Student: An aspartate sits between a glutamate and a methionine in an acidic loop of our target, a DUF2187 domain-containing protein from Lapidilactobacillus. The target reads: MEITAIKIGDQFKCQVKEDMDYHFTGEVEKIYEHAVLLHIIEHDARDNENVYELNNRIVVNCKQLSAIA

The starting antibody Fv reads: VH: QVQLVQSGAEVKKPGSSVKVSCKASGGTASLYRVSWVRQAPGQGLEWMGWILSKDGSTNYAQKFQGRVIITADESSNTAYMELNSLKSEDTAVYYCAKRTYYIHEEDGYLHARLLTIWGQGTMVTVSS VL: DIVLTQTPLSLPVSLGDQASISCRSSQSLLDSNGYSRLHWYLQKPGQSPKLLIYKASYRASGVPDRFSGSGSGTDFTLKISRVEAEDLGVYFCSQETEDSIVTFGAGTKLELK

Predicted starting complex, target first:
């Protein structure tokens, strides 16, 4: 996904194995040069501790964002 | 604060097996993803594998494939590492280590997930 | 597989010296966010390793500012501006892949002359 095509409030499906063990859905809160700050709005229950430690926020590179079908 | 407490030192004969335990305690203690790392006397650190306690999935370093079994018991917050067919070269201190997040202080959105909490180590001596 | 090569393997110092330790990776450690997945640990005698630096240059909580990390991609350096007695021990660089496969450098022993 190109950073210029992303708007605040857009929702994306993500998998960032470094930080989360399963897929999650995030909503864009802030846009950086090559990445976005996502509010995690849906996640696998097995990631509950990870989401808690992240305070529901994760920075994800725009290349790792997938459109929701 | 989460602490990892390991089982005591062991002396084993070649060809036998050892099973080392690693119990998480304190705070909101949870194993989650635990790695095992060993260190032979006077040598460096050698990663053996990890377990994700929530689904039992594992990943083993190629050197230990077929000899190592890593398991976890969610009800007791305890991980185990079993090493089979012991050789004298397996004499080492065995550590468990838990991945946690390190969050950048000025911007709580920048973070890293890496091995930050280590057990005290378990000496395993393999001798005839 | 990724190989981390540390130099030197032994670094004799006097207290108050500046110390510099290199770690070179056989492959780039840059992640998709532009951070290098290169970390530094200190293992003091008789202790388990403790995290010093994460993502090449960020100090872990409680680590004094005399420790600094630099570098990107494949070449990394850990510097201690003024060595204190508590800094003696073995320094390891490490990396983790996206699948959490971990590699350590061979270690650098910081010891008194």
């Amino acid at each position: 996904m190109e950073i210029t095509a992303i708007k605040i409030g857009d929702q994306f499906k993500c998998q960032v194995k470094e930080d989360m063990d399963y897929h999650f859905t995030g909503e864009v809160e802030k846009i950086y040069e090559h990445a976005v700050l996502l509010h995690i709005i849906e996640h696998d229950a097995r990631d509950n501790e990870n989401v808690y430690e992240l305070n529901n926020r994760i920075v994800v590179n725009c290349k790792q964002l997938s459109a929701i079908a | 604060q989460v602490q990892l407490v390991q089982s005591g030192a062991e002396v084993k004969k070649p060809g036998s097996s050892v099973k080392v335990s690693c119990k998480a305690s304190g705070g909101t203690a949870s194993l989650y993803r635990v790695s095992w790392v060993r260190q032979a006397p006077g040598q460096g650190l050698e990663w053996m594998g990890w377990i994700l306690s929530k689904d039992g999935s594992t990943n083993y370093a190629q050197k230990f494939q077929g000899r190592v079994i890593i398991t976890a018991d969610e009800s007791s917050n305890t991980a185990y590492m079993e090493l089979n067919s012991l050789k004298s070269e397996d004499t080492a201190v065995y550590y468990c280590a838990k991945r946690t997040y390190y969050i950048h202080e000025e911007d709580g959105y920048l973070h890293a997930r890496l091995l930050t909490i280590w057990g005290q180590g378990t000496m395993v001596t393999v001798s005839s | 597989d990724i190989v981390l090569t540390q130099t030197p393997l032994s670094l004799p110092v006097s207290l108050g010296d500046q110390a510099s330790i290199s770690c070179r990776s056989s492959q780039s450690l840059l992640d998709s966010n532009g951070y290098s997945r290169l970390h530094w640990y200190l293992q003091k005698p008789g202790q388990s390793p403790k995290l010093l630096i994460y993502k090449a240059s960020y100090r872990a909580s409680g680590v004094p500012d005399r420790f600094s990390g630099s570098g990107s991609g494949t070449d990394f350096t850990l510097k201690i501006s003024r060595v204190e007695a508590e800094d003696l021990g073995v320094y390891f660089c490490s990396q983790e892949t996206e699948d959490s496969i971990v590699t350590f450098g061979a270690g650098t022993k910081l010891e008194l002359k």

Tutor: Every structure and binding verdict here comes from computation, not measurement. Numbering runs sequentially along each chain. Antibody residues carry VH or VL, and the rest are the target's. Each candidate is compared with the template, the best design so far. The starting Fv has no reliably modelled placement.

Student: Does VH R113D, in CDR-H3, leave binding unchanged?

Tutor: No, predicted binding goes down. Neither version docks convincingly, so contacts can't explain it, though trading positive charge for negative may suit an acidic target poorly.

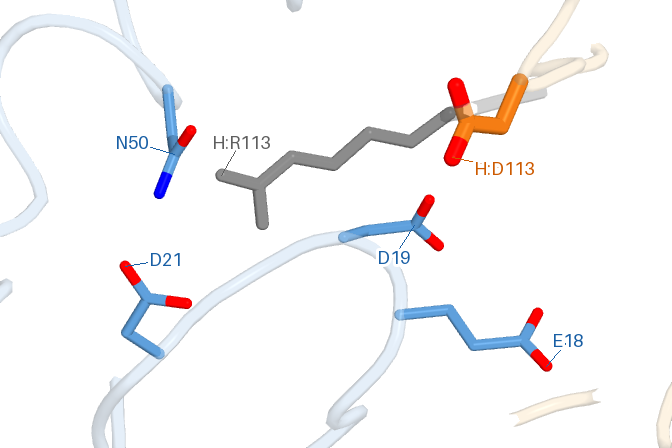
VH R113D near target E18, D19, D21 and N50, with the old side chain gray, the new one orange and target residues blue. Only one of the repeated predictions is pictured each time, with dashes for its possible hydrogen bonds; only those that persist from model to model count as bonds in the text.

Student: Does VL D99T, in CDR-L3, improve binding, or is it a liability?

Tutor: Neither; it's predicted to be neutral. With or without that charge, the placement remains uncertain.

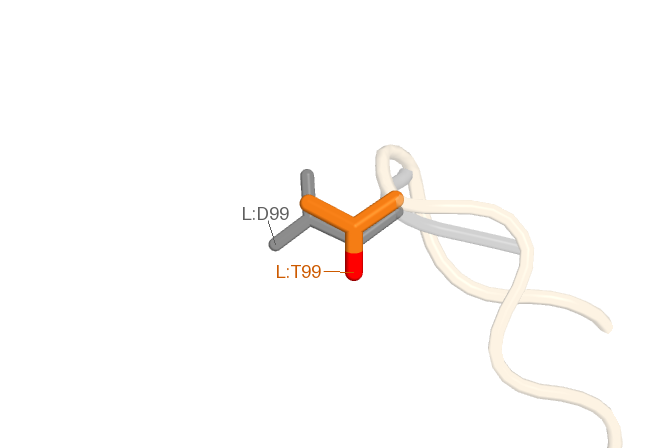
VL D99T, with no target residue close enough to draw.

Student: Does binding survive the neighboring VL E98Y intact?

Tutor: Yes, the prediction is about level. The tyrosine only grazes E18 and N50, and the template stays.

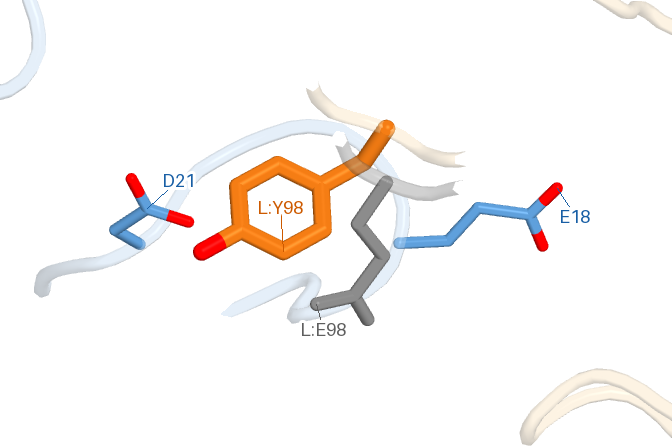
VL E98Y near target E18 and D21.

Student: Does VH S30P, in CDR-H1, leave binding unchanged?

Tutor: Essentially yes, as modelled. Proline restricts the backbone, but neither version finds a dependable placement.

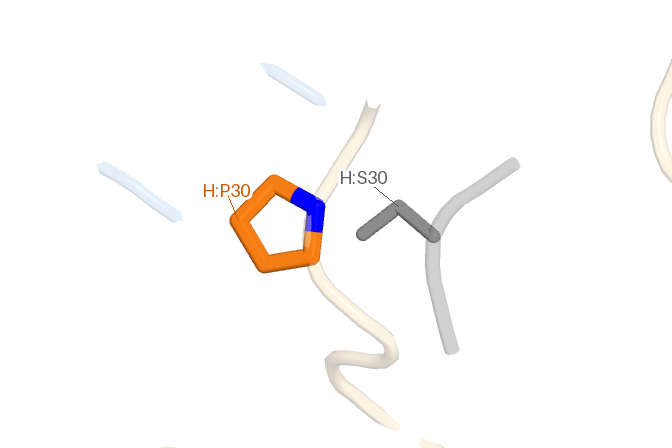
VH S30P, with no target residue within drawing range.

Student: Is VH L52N, in CDR-H2, a help or a liability?

Tutor: It improves predicted binding and becomes the template. The Fv now settles with the asparagine brushing D21 and Y22. A polar amide may suit that loop, but such light contact explains little.

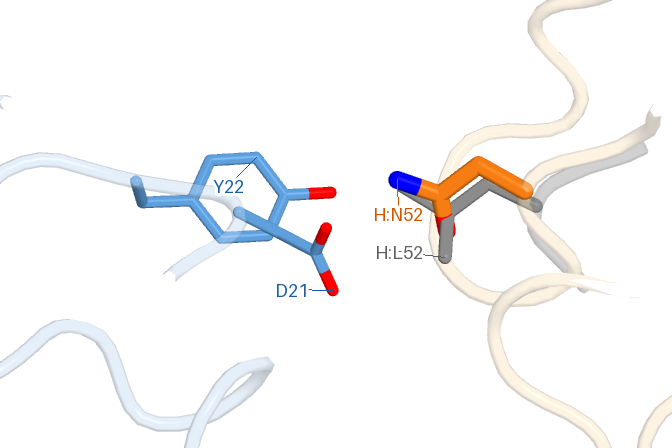
VH L52N beside target D21 and Y22.

Student: Does binding survive VH Y101H, in CDR-H3?

Tutor: Yes, and the prediction improves greatly. The tyrosine hydrogen-bonds to the D19 backbone and rests against D19, N50, E53 and L54. Histidine keeps that bond and the packing with the last three, and adds hydrogen bonds to E53 through its side chain and backbone. VH Y32 also gains bonds to D21, D47 and N50. The smaller ring, with its polar nitrogens, probably fits better between loop and helix. This swap carries forward.

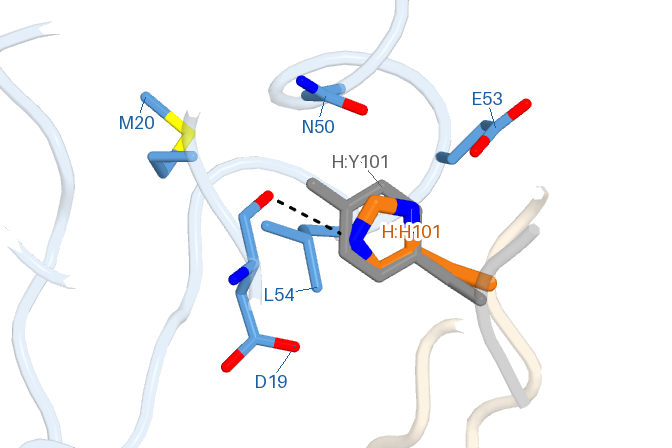
VH Y101H among target D19, M20, N50, E53 and L54.

Student: Does VH A112Y leave binding unchanged?

Tutor: No, predicted binding falls sharply. Neither residue touches the target steadily, yet the Fv shifts. Despite new packing elsewhere, VH S30 loses its hydrogen bond to E49, and VH Y32 those to D21 and the R46 backbone. The bulky ring may disturb CDR-H3's shape.

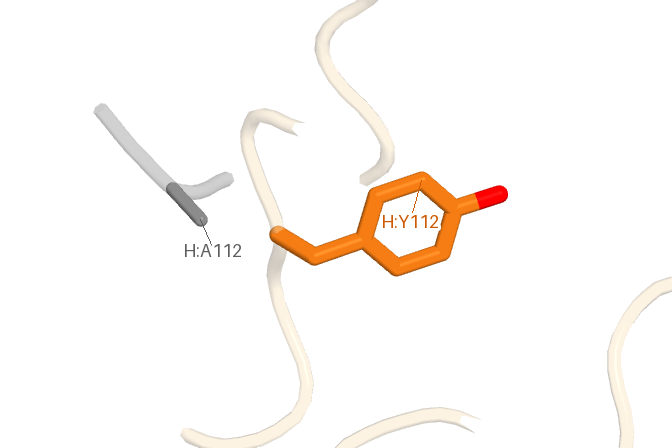
VH A112Y, with no target residue near enough to show.

Student: Does VH G108L improve binding, or is it a liability?

Tutor: It's a large predicted liability. The glycine backbone hydrogen-bonds to target Y32, whereas leucine merely skims R57. Next door, VH Y109 loses its hold on L37 and the L54 backbone. The loop may need glycine's compactness or backbone freedom.

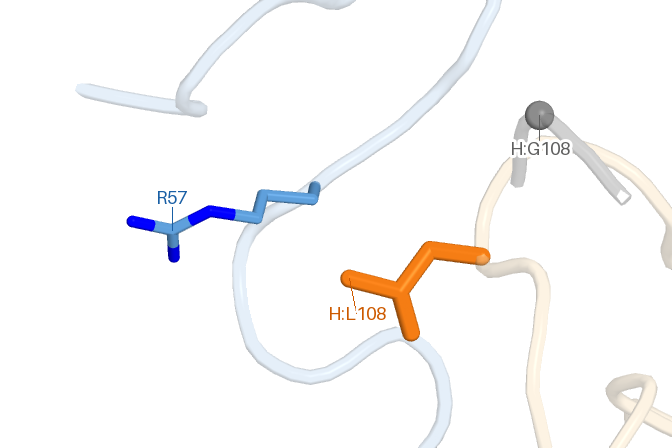
VH G108L near target R57.

Student: Does binding survive VL D99G intact?

Tutor: No, it weakens greatly in the prediction. The aspartate only brushes K17, and glycine makes no lasting contact. Elsewhere, VL E98 comes close to the like-charged E18, and hydrogen bonds from VH G108 to target Y32 and VH Y109 to L54 vanish. Threonine was neutral here, albeit on a poorly placed template, so added flexibility may matter more than lost charge.

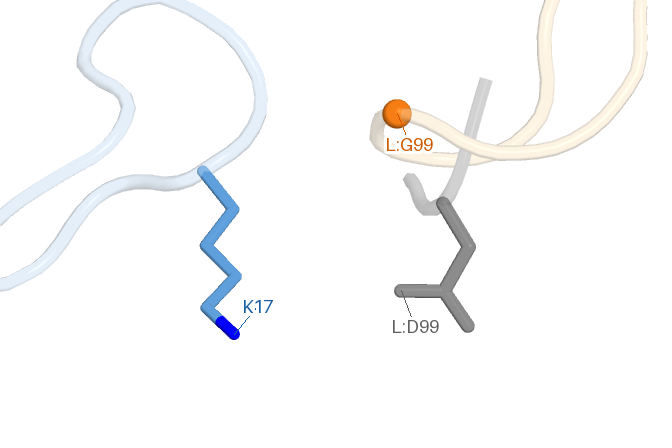
VL D99G near target K17.

Student: Does VH Y109S leave binding unchanged?

Tutor: No, computed binding drops steeply. Tyrosine lies against L37 and R57 and hydrogen-bonds to the L54 backbone. Serine only grazes target Y32 and V59. It keeps a hydroxyl, but apparently lacks the reach and surface to use it.

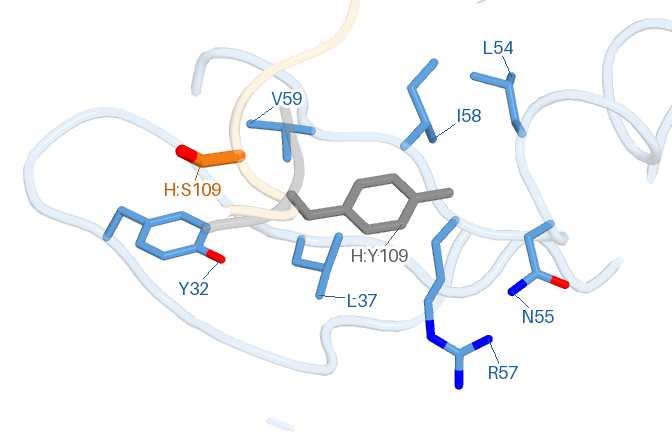
VH Y109S amid target Y32, L37, L54, R57 and V59.

Student: Does VH H111Q help or hurt?

Tutor: It improves predicted binding and joins the template. Like histidine, glutamine hydrogen-bonds to D19 and the V59 backbone and nestles against D19, L54 and I58, but it adds packing with V59. Its flexible amide may bridge loop and strand more comfortably. The bond from VH G108 to target Y32 disappears, so that bond seems dispensable.

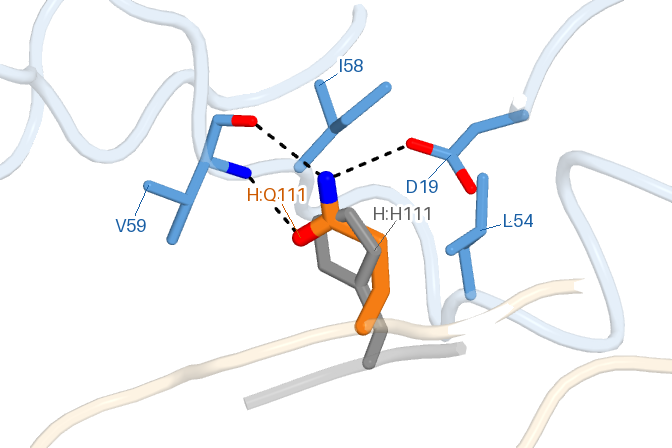
VH H111Q among target D19, L54, I58 and V59.

Student: Does binding survive VH H104E intact?

Tutor: No, it's predicted to weaken greatly. Histidine has no steady contact, while glutamate forms a salt bridge with R57. But the Fv moves, separating VH S30 from its bond with E49 and VH Y32 from its contacts with R46 and N50. The new bridge seems to cost more than it provides.

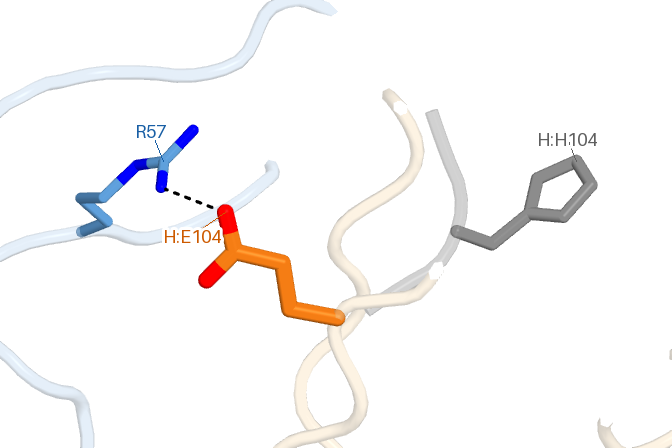
VH H104E beside target R57.

Student: On this template, does VH G108L leave binding unchanged?

Tutor: No, predicted binding again plunges. Glycine now only brushes target Y32. Leucine settles against L37, while VH Y109 loses that same contact and its bond to the L54 backbone. Both leucine candidates dislodge the tyrosine, which is the likelier common cause.

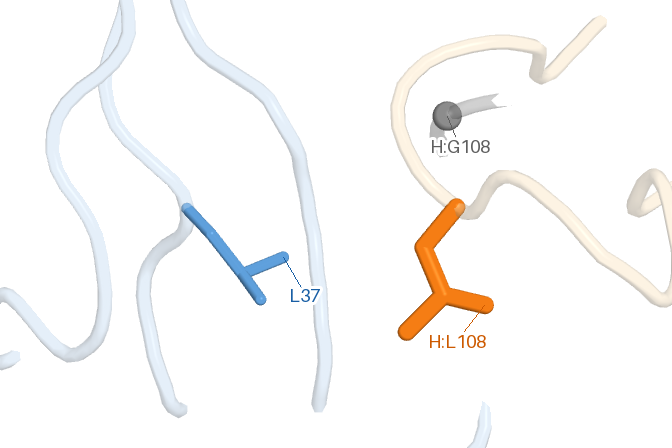
VH G108L beside target L37.

Student: Is the reversal, VH N52L, an improvement or a liability?

Tutor: Neither; it's about neutral in the prediction, so the template keeps asparagine. Its hydrogen bond to Y22 gives way to leucine's packing against D21. The earlier advantage seems to fade once CDR-H3 is better anchored.

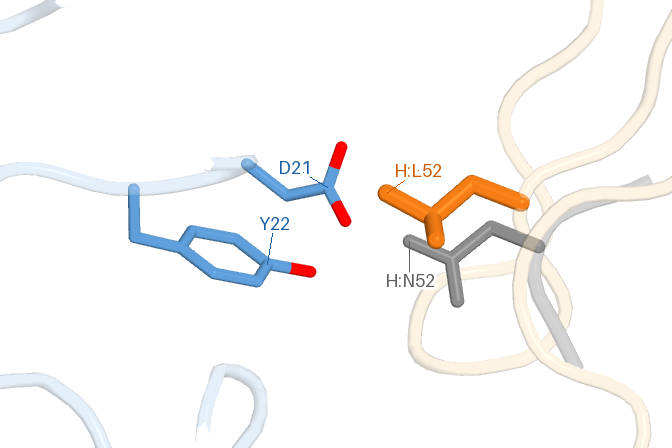
VH N52L beside target D21 and Y22.

Student: Does binding survive VH Y109A intact?

Tutor: No, modelled binding weakens severely. The tyrosine here covers L37, R57 and V59 and hydrogen-bonds to the L54 and R57 backbones. Alanine, like serine, makes only glancing contact with target Y32 and V59. Both results suggest this spot needs a large side chain.

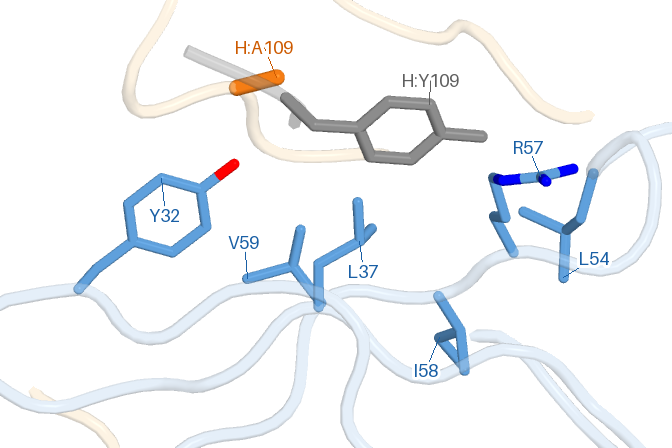
VH Y109A amid target Y32, L37, L54, R57 and V59.

Student: Does VH R99N, in CDR-H3, leave binding unchanged?

Tutor: Yes, predicted binding is about the same, and the template stands. Arginine only skims E18, and asparagine makes no steady contact. VH R113 trades its hydrogen bond to N50 for bonds to the K17 and E18 backbones, perhaps an even exchange.

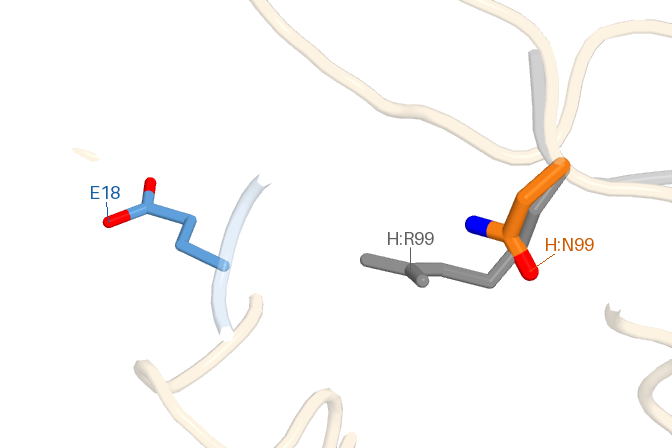
VH R99N near target E18.

Student: Which design comes out best overall?

Tutor: The one carrying VH L52N/Y101H/H111Q, with a confidently modelled interface and far better predicted binding than the start: VH: QVQLVQSGAEVKKPGSSVKVSCKASGGTASLYRVSWVRQAPGQGLEWMGWINSKDGSTNYAQKFQGRVIITADESSNTAYMELNSLKSEDTAVYYCAKRTHYIHEEDGYLQARLLTIWGQGTMVTVSS VL: DIVLTQTPLSLPVSLGDQASISCRSSQSLLDSNGYSRLHWYLQKPGQSPKLLIYKASYRASGVPDRFSGSGSGTDFTLKISRVEAEDLGVYFCSQETEDSIVTFGAGTKLELK

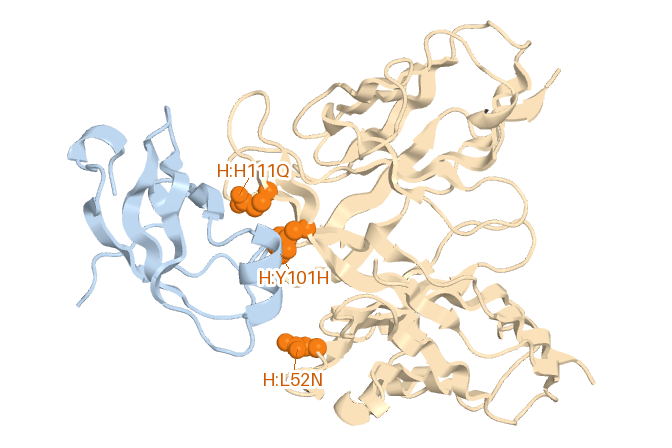
The final complex, target pale blue and binder pale orange, with side chains that differ from the start as orange spheres.

Student: So what does this target want from a binder?

Tutor: The predictions favor a CDR-H3 that combines packing with hydrogen bonds around D19 and L54. That means a compact polar ring at VH H101 for D19 and E53, a flexible amide at VH Q111 for D19 and V59, and a large aromatic at VH Y109 across L37, R57 and V59.

Positive side chains meet the acidic surface: VH R33 and VH R113 pair with D21, VH K98 with E49, and VL R37 with E18. Of these, only VH R113 is probed by a swap. VH S30 and VH Y32 hold the stretch from R46 to N50, while VH N52 and VH R99 tolerate the alternatives tried.

The predictions argue against shrinking VH Y109, adding bulk at VH G108 or VH A112, putting glycine at VL D99, or placing acids at VH H104 or VH R113. They favor keeping the existing contacts seated over gaining a new one that displaces them.